# Interface mutations in a minibinder against a Desulfobacterales amino acid-binding protein

Target, an amino acid-binding protein from Desulfobacterales: MKKVVITIIGPDRPGIIASVSETLFQLECNIENISQTLLQSAFAGIYVVSVPESMDSDELQQAIHSNLSDQHLLVVVMPHHAETRDFNKSPVESFIVTTSGPDQKGLVSKISRVIADHNANITNLAAVFKGGDDPDRNIMVYEIDVPVTTDIGRLSENLKNKASENGLELTLQHKNIFDAVNRI

Starting minibinder: SSRNRREIRRMMREIMELLEEIARDYPGVNVDLEAARDLREEAERDPDVMADALLQMAQMLISAMREARRQ

Backbone model:
Amino acid sequence: MKKVVITIIGPDRPGIIASVSETLFQLECNIENISQTLLQSAFAGIYVVSVPESMDSDELQQAIHSNLSDQHLLVVVMPHHAETRDFNKSPVESFIVTTSGPDQKGLVSKISRVIADHNANITNLAAVFKGGDDPDRNIMVYEIDVPVTTDIGRLSENLKNKASENGLELTLQHKNIFDAVNRI
Amino acid sequence: SSRNRREIRRMMREIMELLEEIARDYPGVNVDLEAARDLREEAERDPDVMADALLQMAQMLISAMREARRQ
């Protein structure tokens, strides 16, 4: 089995996930992860999927698009390069990374690189602008899944160092603590 | 394949357009358009990171859409 990422973007309509799931089931694929949302009439979804080694990404993409029968939905299937190394997923713990400071080029890229170097995954990313008196202040919130085998102290230190090199402050909190403090 | 690269570029363009709409229509949501442009530019320069760049841009979009829904 190999892994692919399926991305679907366009006008929302009933039955998108049902059609995708049906197509994948018939092709002997397994959905490993789903991230999707809706805003007004726009849909966005990302699916990590295990597929047979012989599966052609272009053929899978066309099968999914054909069953959706909507010419305005964009479907892209692409290789998932990071993952084929483990068949039993190690347990993870969820953390929240928050950065605060001046807006600047390549910030998300730089922070994301450090996260990936520690085998952690970004599961959600939001820009939250709460500058108060400083119009250049930018707040980013990353939700990440960190393997329990990862040295969280080293990850925290490397994240804070990368942020500091770019004039940013960074905090790392366990998600359960973050949710308890920031519940609205 | 060159067909796959063309379709990834089309998806990245659509993501940029949607992020720009969210930034305009939901001022309480701070969308880092410069970061999205940087990811797109990196993908153009290096095919080995194209899939990862698209994944990160799509995650940015989903995150922005979710935050906009909370407004």

All structures and changes in binding described here were predicted computationally, and none was confirmed by measurement.

## Helix 2 and the strand-facing side chains

Variant 1 introduced D38N into helix 2 of the starting binder, which had no reliable pose from which to read contacts. It ranked better and became the incumbent. N38 formed no persistent contact with the target, so any benefit from removing the negative charge was probably indirect.

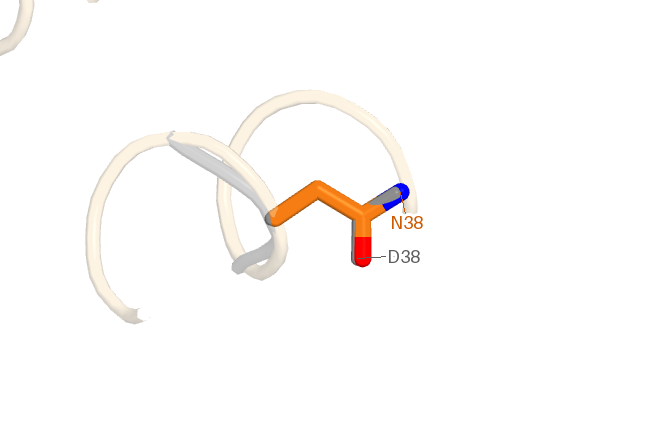
The binder's D38N site, with the old side chain in gray and the new one in orange; target residues, blue in the close-ups, are too distant to appear here. The close-ups each come from a single predicted structure, whose polar contacts are dashed; the text goes by what most predictions agree on, which may be fewer bonds.

Variant 2 carried I15L/Y26V. I15, in helix 1, had packed against target I9, while the loop residue Y26 lay on target L39 and hydrogen-bonded to Q40. Predicted binding was far weaker, and no dependable pose emerged. Valine lacks both the reach and the hydroxyl of tyrosine, and leucine branches differently from isoleucine, so either mutation could have been responsible.

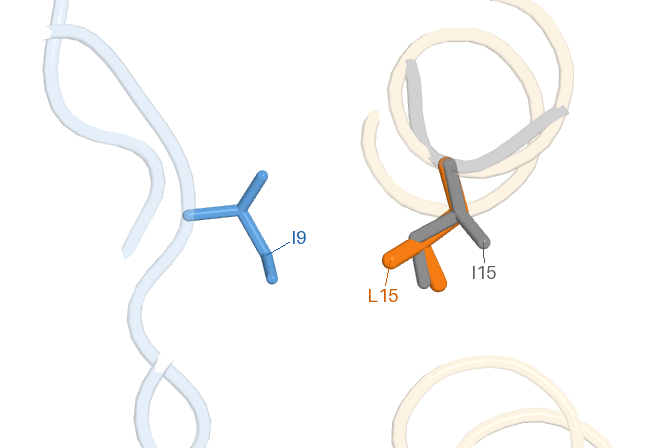
I15L beside target I9.

In variant 3, M11S/R66K, the helix 1 methionine had covered target T7, I9, L74, V75 and V76. The helix 3 arginine had rested on target T37 and hydrogen-bonded to the Q36 backbone. The pair was predicted to be strongly deleterious, leaving the pose uncertain. Serine would expose a hydrophobic patch, and lysine keeps the charge but not the hydrogen-bonding geometry of arginine.

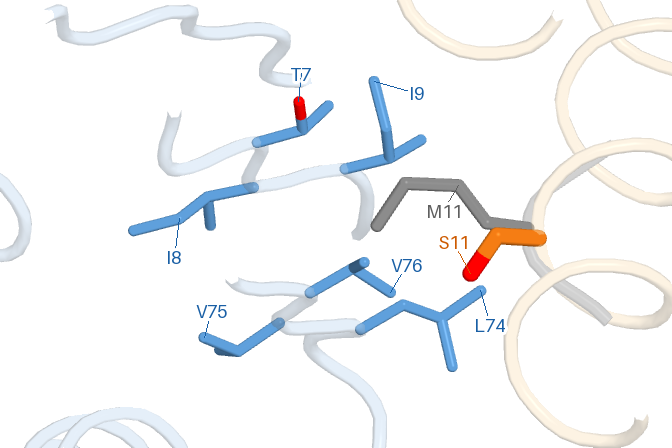
M11S with target T7, I8, I9 and L74 to V76.

Variant 4 combined R10A/N30Q/L54A. R10 in helix 1 had packed on target L74 and L54 in helix 3 on V76 and M78; the loop residue N30 had no stable partner. Predicted affinity was essentially unchanged, and the incumbent was retained. In a shifted pose, A10 only grazed L74, A54 lost contact and Q30 brushed target K105 and G106. The lost packing may have been dispensable or offset by the shift.

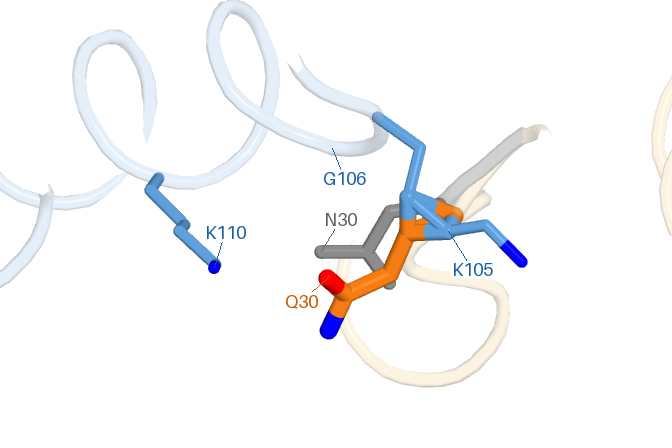
N30Q near target K105, G106 and K110.

## Helix 1 and the periphery of the interface

Variant 5 tested I8M/E42A. Binder I8, in helix 1, had packed on target V76, and E42, in helix 2, had no lasting contact. This variant ranked far better, and both mutations were carried forward. M8 reached target M78 as well as V76, the new alanine remained uninvolved, and binder V49 gained packing on target R85. A longer, flexible side chain plausibly suited this hydrophobic strand, although removal of another acid may have mattered as much.

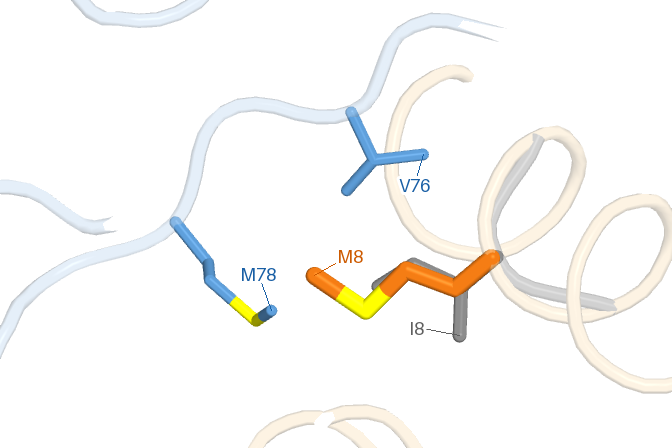
I8M with target V76 and M78.

N38D/D48S, variant 6, restored the aspartate at contact-free position 38 and replaced a helix 3 aspartate that had lightly touched target R85. Predicted affinity fell sharply. D38 only skimmed target R113, S48 had no steady partner, and binder V49 lost its packing on R85. The result agreed with variant 1 in disfavoring aspartate at 38, but D48S may also have contributed.

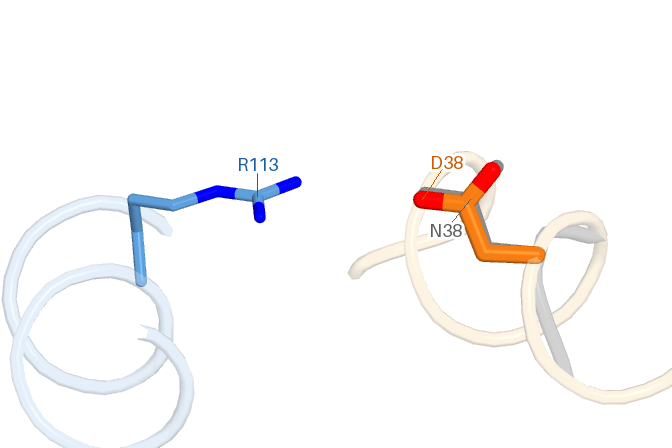
N38D near target R113.

Variant 7 was S1E/A58V/A68L. S1 had hydrogen-bonded to target D58, and the helix 3 residues A58 and A68 had packed on target I46 and L39, respectively. It was predicted to bind much worse and could not be placed with confidence. Glutamate might repel D58, and larger side chains at either alanine might hold the helix away from the target.

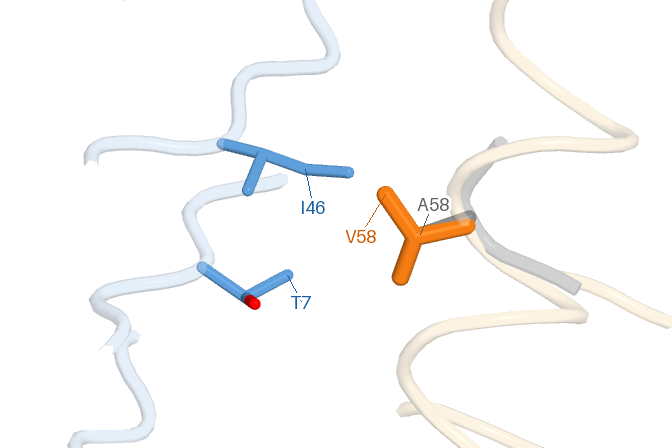
A58V with target T7 and I46.

Variant 8, L39M, altered a helix 2 leucine of the binder that made no regular contact. The mutation was predicted to be neutral and was not kept. Methionine also stayed clear of the target, consistent with a conservative exchange outside the interface.

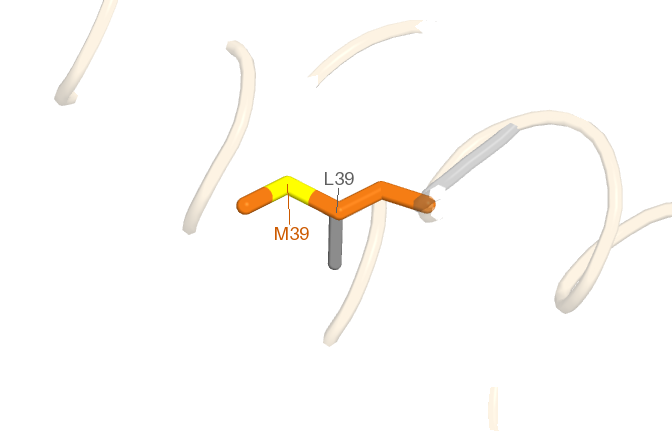
The binder's L39M site, with no target residue near enough to draw.

Variant 9 carried D32N/A35V/Q59K. Neither the loop residue D32 nor A35 in helix 2 had engaged the target, and Q59 in helix 3 had just reached target I46. Predicted binding was stronger, making this the new incumbent. Contacts at the mutated positions were unchanged, though binder N4 gained a hydrogen bond to target Q61. The binder had again become more positive, which may have helped, but the local contacts offered no explanation.

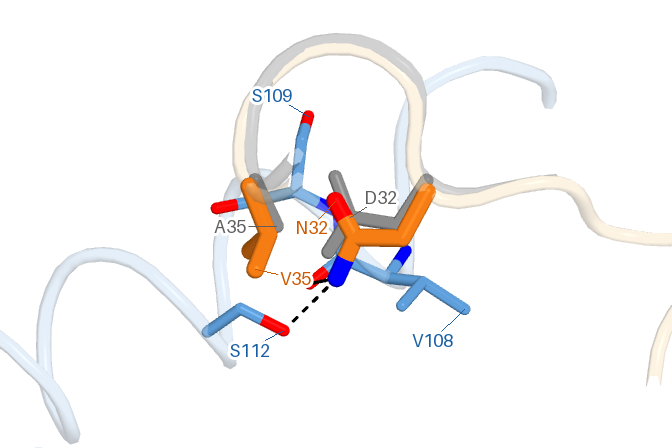
D32N and A35V near target V108, S109 and S112.

Variant 10 placed N38R at a position still without a target partner. It ranked level with the incumbent, so asparagine stayed. R38 formed a salt bridge with target D103 and packed on V108 and M140, while binder V49 met target S112. These added contacts brought no predicted gain, suggesting that avoiding aspartate at 38 mattered more than engaging this surface.

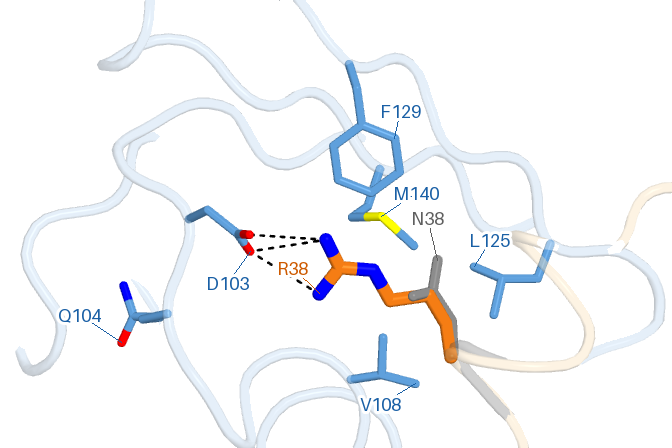
N38R with target D103, Q104, V108, L125, F129 and M140.

## The faces of helices 1 and 3

In variant 11, M11A/G28Q, the methionine had spanned target T7, I9 and L74 to V76, whereas the loop glycine had no fixed contact. Predicted affinity dropped steeply. The pose moved, A11 made only glancing contact with I9, L74 and V76, and binder L61 lost its packing on I9. Q28 found no partner. Together with variant 3, this pointed to a need for hydrophobic bulk at position 11, although neither variant isolated it.

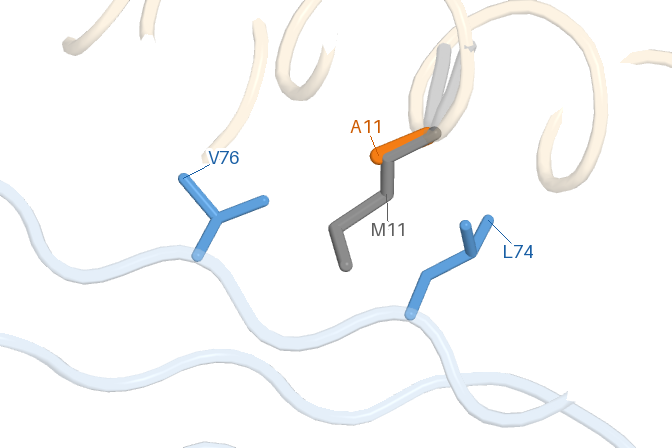
M11A with target L74 and V76.

Variant 12 made the single mutation L61K in helix 3, where leucine had packed on target I9 and A44. It was predicted to be highly deleterious, and no credible pose remained. The likely cause was a charge placed against a nonpolar surface that offered nothing to compensate it.

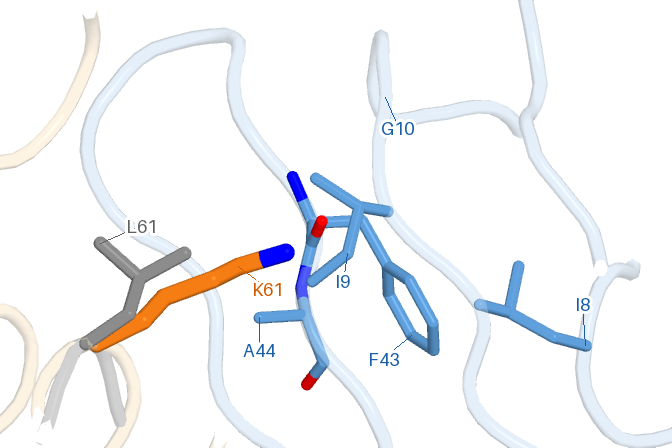
L61K with target I8, I9, G10, F43 and A44.

Variant 13 changed helix 3 by A51P/R66N/R69W. A51 had packed on target M78. R66 had lain on target T37 with hydrogen bonds to S35 and the Q36 backbone, and R69 had hydrogen-bonded to the target's L38 backbone. The variant ranked far worse. P51 still met M78 and N66 packed on and hydrogen-bonded to T37, but W69 merely grazed target L39. Binder M8 gained contact with M78, and V35 with target A127 and M140. Losing the arginines' bonds to the strand probably outweighed these additions, and proline may also have strained the helix.

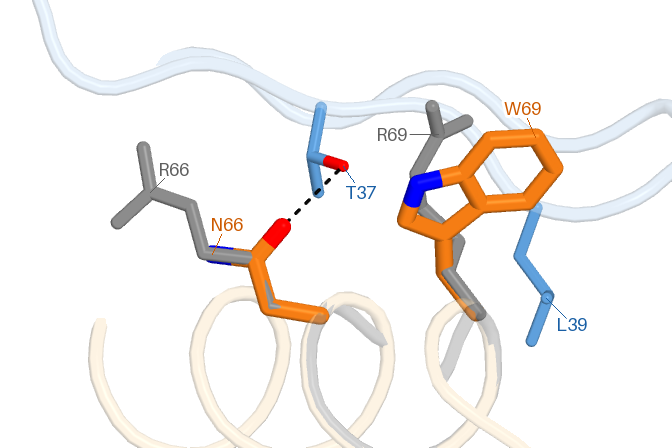
R66N and R69W with target T37 and L39.

Variant 14, I15Y/N32G, replaced the isoleucine on target I9 and a loop asparagine without contacts. Predicted binding was much weaker. Y15 still packed on I9 and G32 stayed free. Binder E14 and L18 gained contacts with target I9 and A42, respectively, but binder N4 lost its hydrogen bond to the target's V77 backbone. The bulky ring may have disturbed the seating of helix 1, or glycine may have loosened the loop.

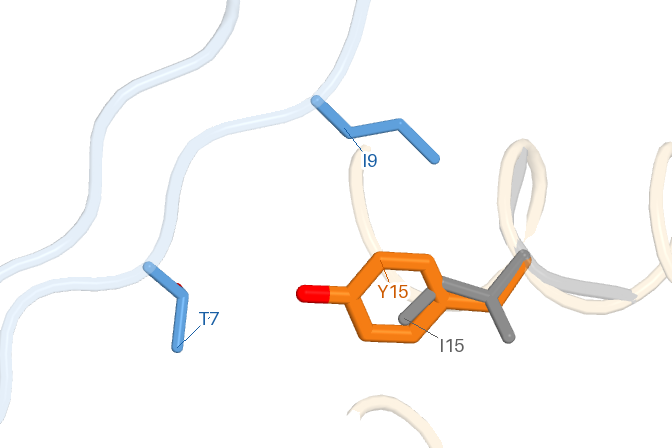
I15Y with target T7 and I9.

Variant 15 paired Y26W/I62E. Y26 had contacted target L39 and hydrogen-bonded to Q40, and I62 in helix 3 had covered target A44, G45 and I46. It was predicted to bind far worse. W26 packed on L39 and Q40 without the hydrogen bond. E62 instead lay against target S35, hydrogen-bonding to it and to the Q36 backbone, while binder R66 lost its packing on T37. These polar bonds apparently could not replace the hydrophobic cover, though tryptophan may have shared the cost.

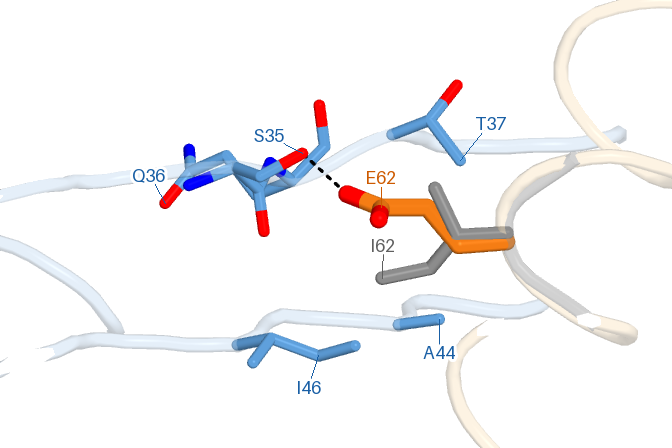
I62E with target S35, Q36, T37, A44 and I46.

Variant 16 introduced S1T/E7L. S1 had hydrogen-bonded to target D58, and E7 in helix 1 had lightly touched target Q61, L74 and V76. The pair was predicted to be neutral and was not adopted. T1 only brushed D58, while L7 packed on Q61 and V76. The loss and gain may have cancelled, or both may have been minor.

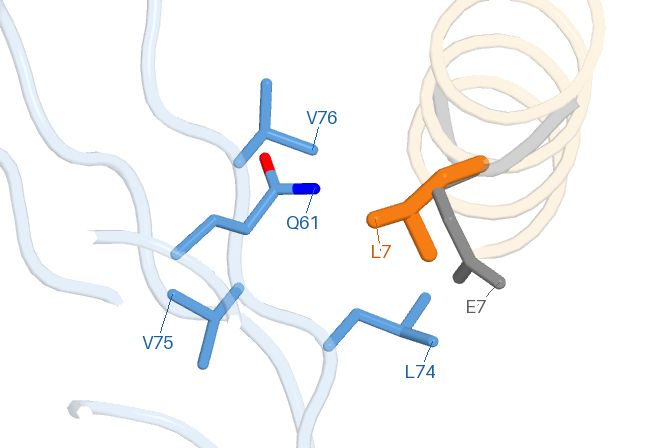
E7L with target Q61, L74, V75 and V76.

## The assembled interface

Variant 9 was the best design overall. It carried I8M/D32N/A35V/D38N/E42A/Q59K, ranked far better than the starting binder and had a confidently predicted interface.

Final sequence: SSRNRREMRRMMREIMELLEEIARDYPGVNVNLEVARNLREAAERDPDVMADALLQMAKMLISAMREARRQ

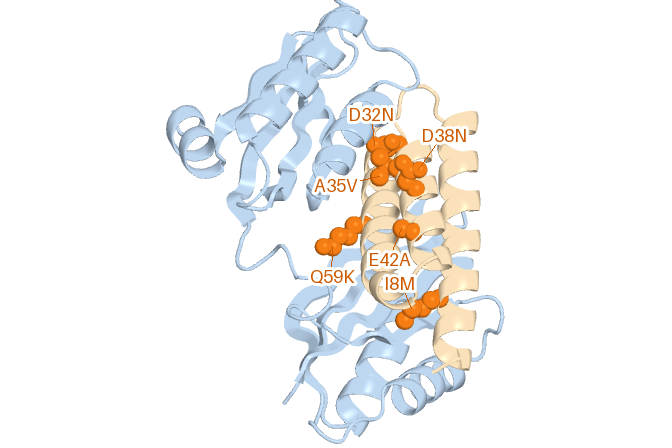
The final complex, with the target in pale blue, the binder in pale orange and side chains that differ from the start as orange spheres.

The predictions favored hydrophobic side chains from binder helices 1 and 3 over the target's strands. These included M8 on V76, the large M11 across T7, I9 and L74 to V76, I15 and L61 on I9, and I62 over A44 to I46. Binder M65, never varied, covered target T37 to L39 and A42 to A44. Small residues appeared to suit binder positions 58 and 68.

Around this core, the modelled interface used hydrogen bonds from binder R66 and R69 to the target's S35 to L38 strand, from Y26 to Q40, and from N4 to Q61 and the V77 backbone. Every improvement also removed an acid from the binder's 32 to 42 segment, without a new contact there.

The predictions argued most directly against lysine at binder position 61 and aspartate at 38. Mutations tested only in combination further suggested avoiding a small residue at 11, a charge at 62, added bulk at 58 or 68, and replacement of I15, Y26, R66 or R69.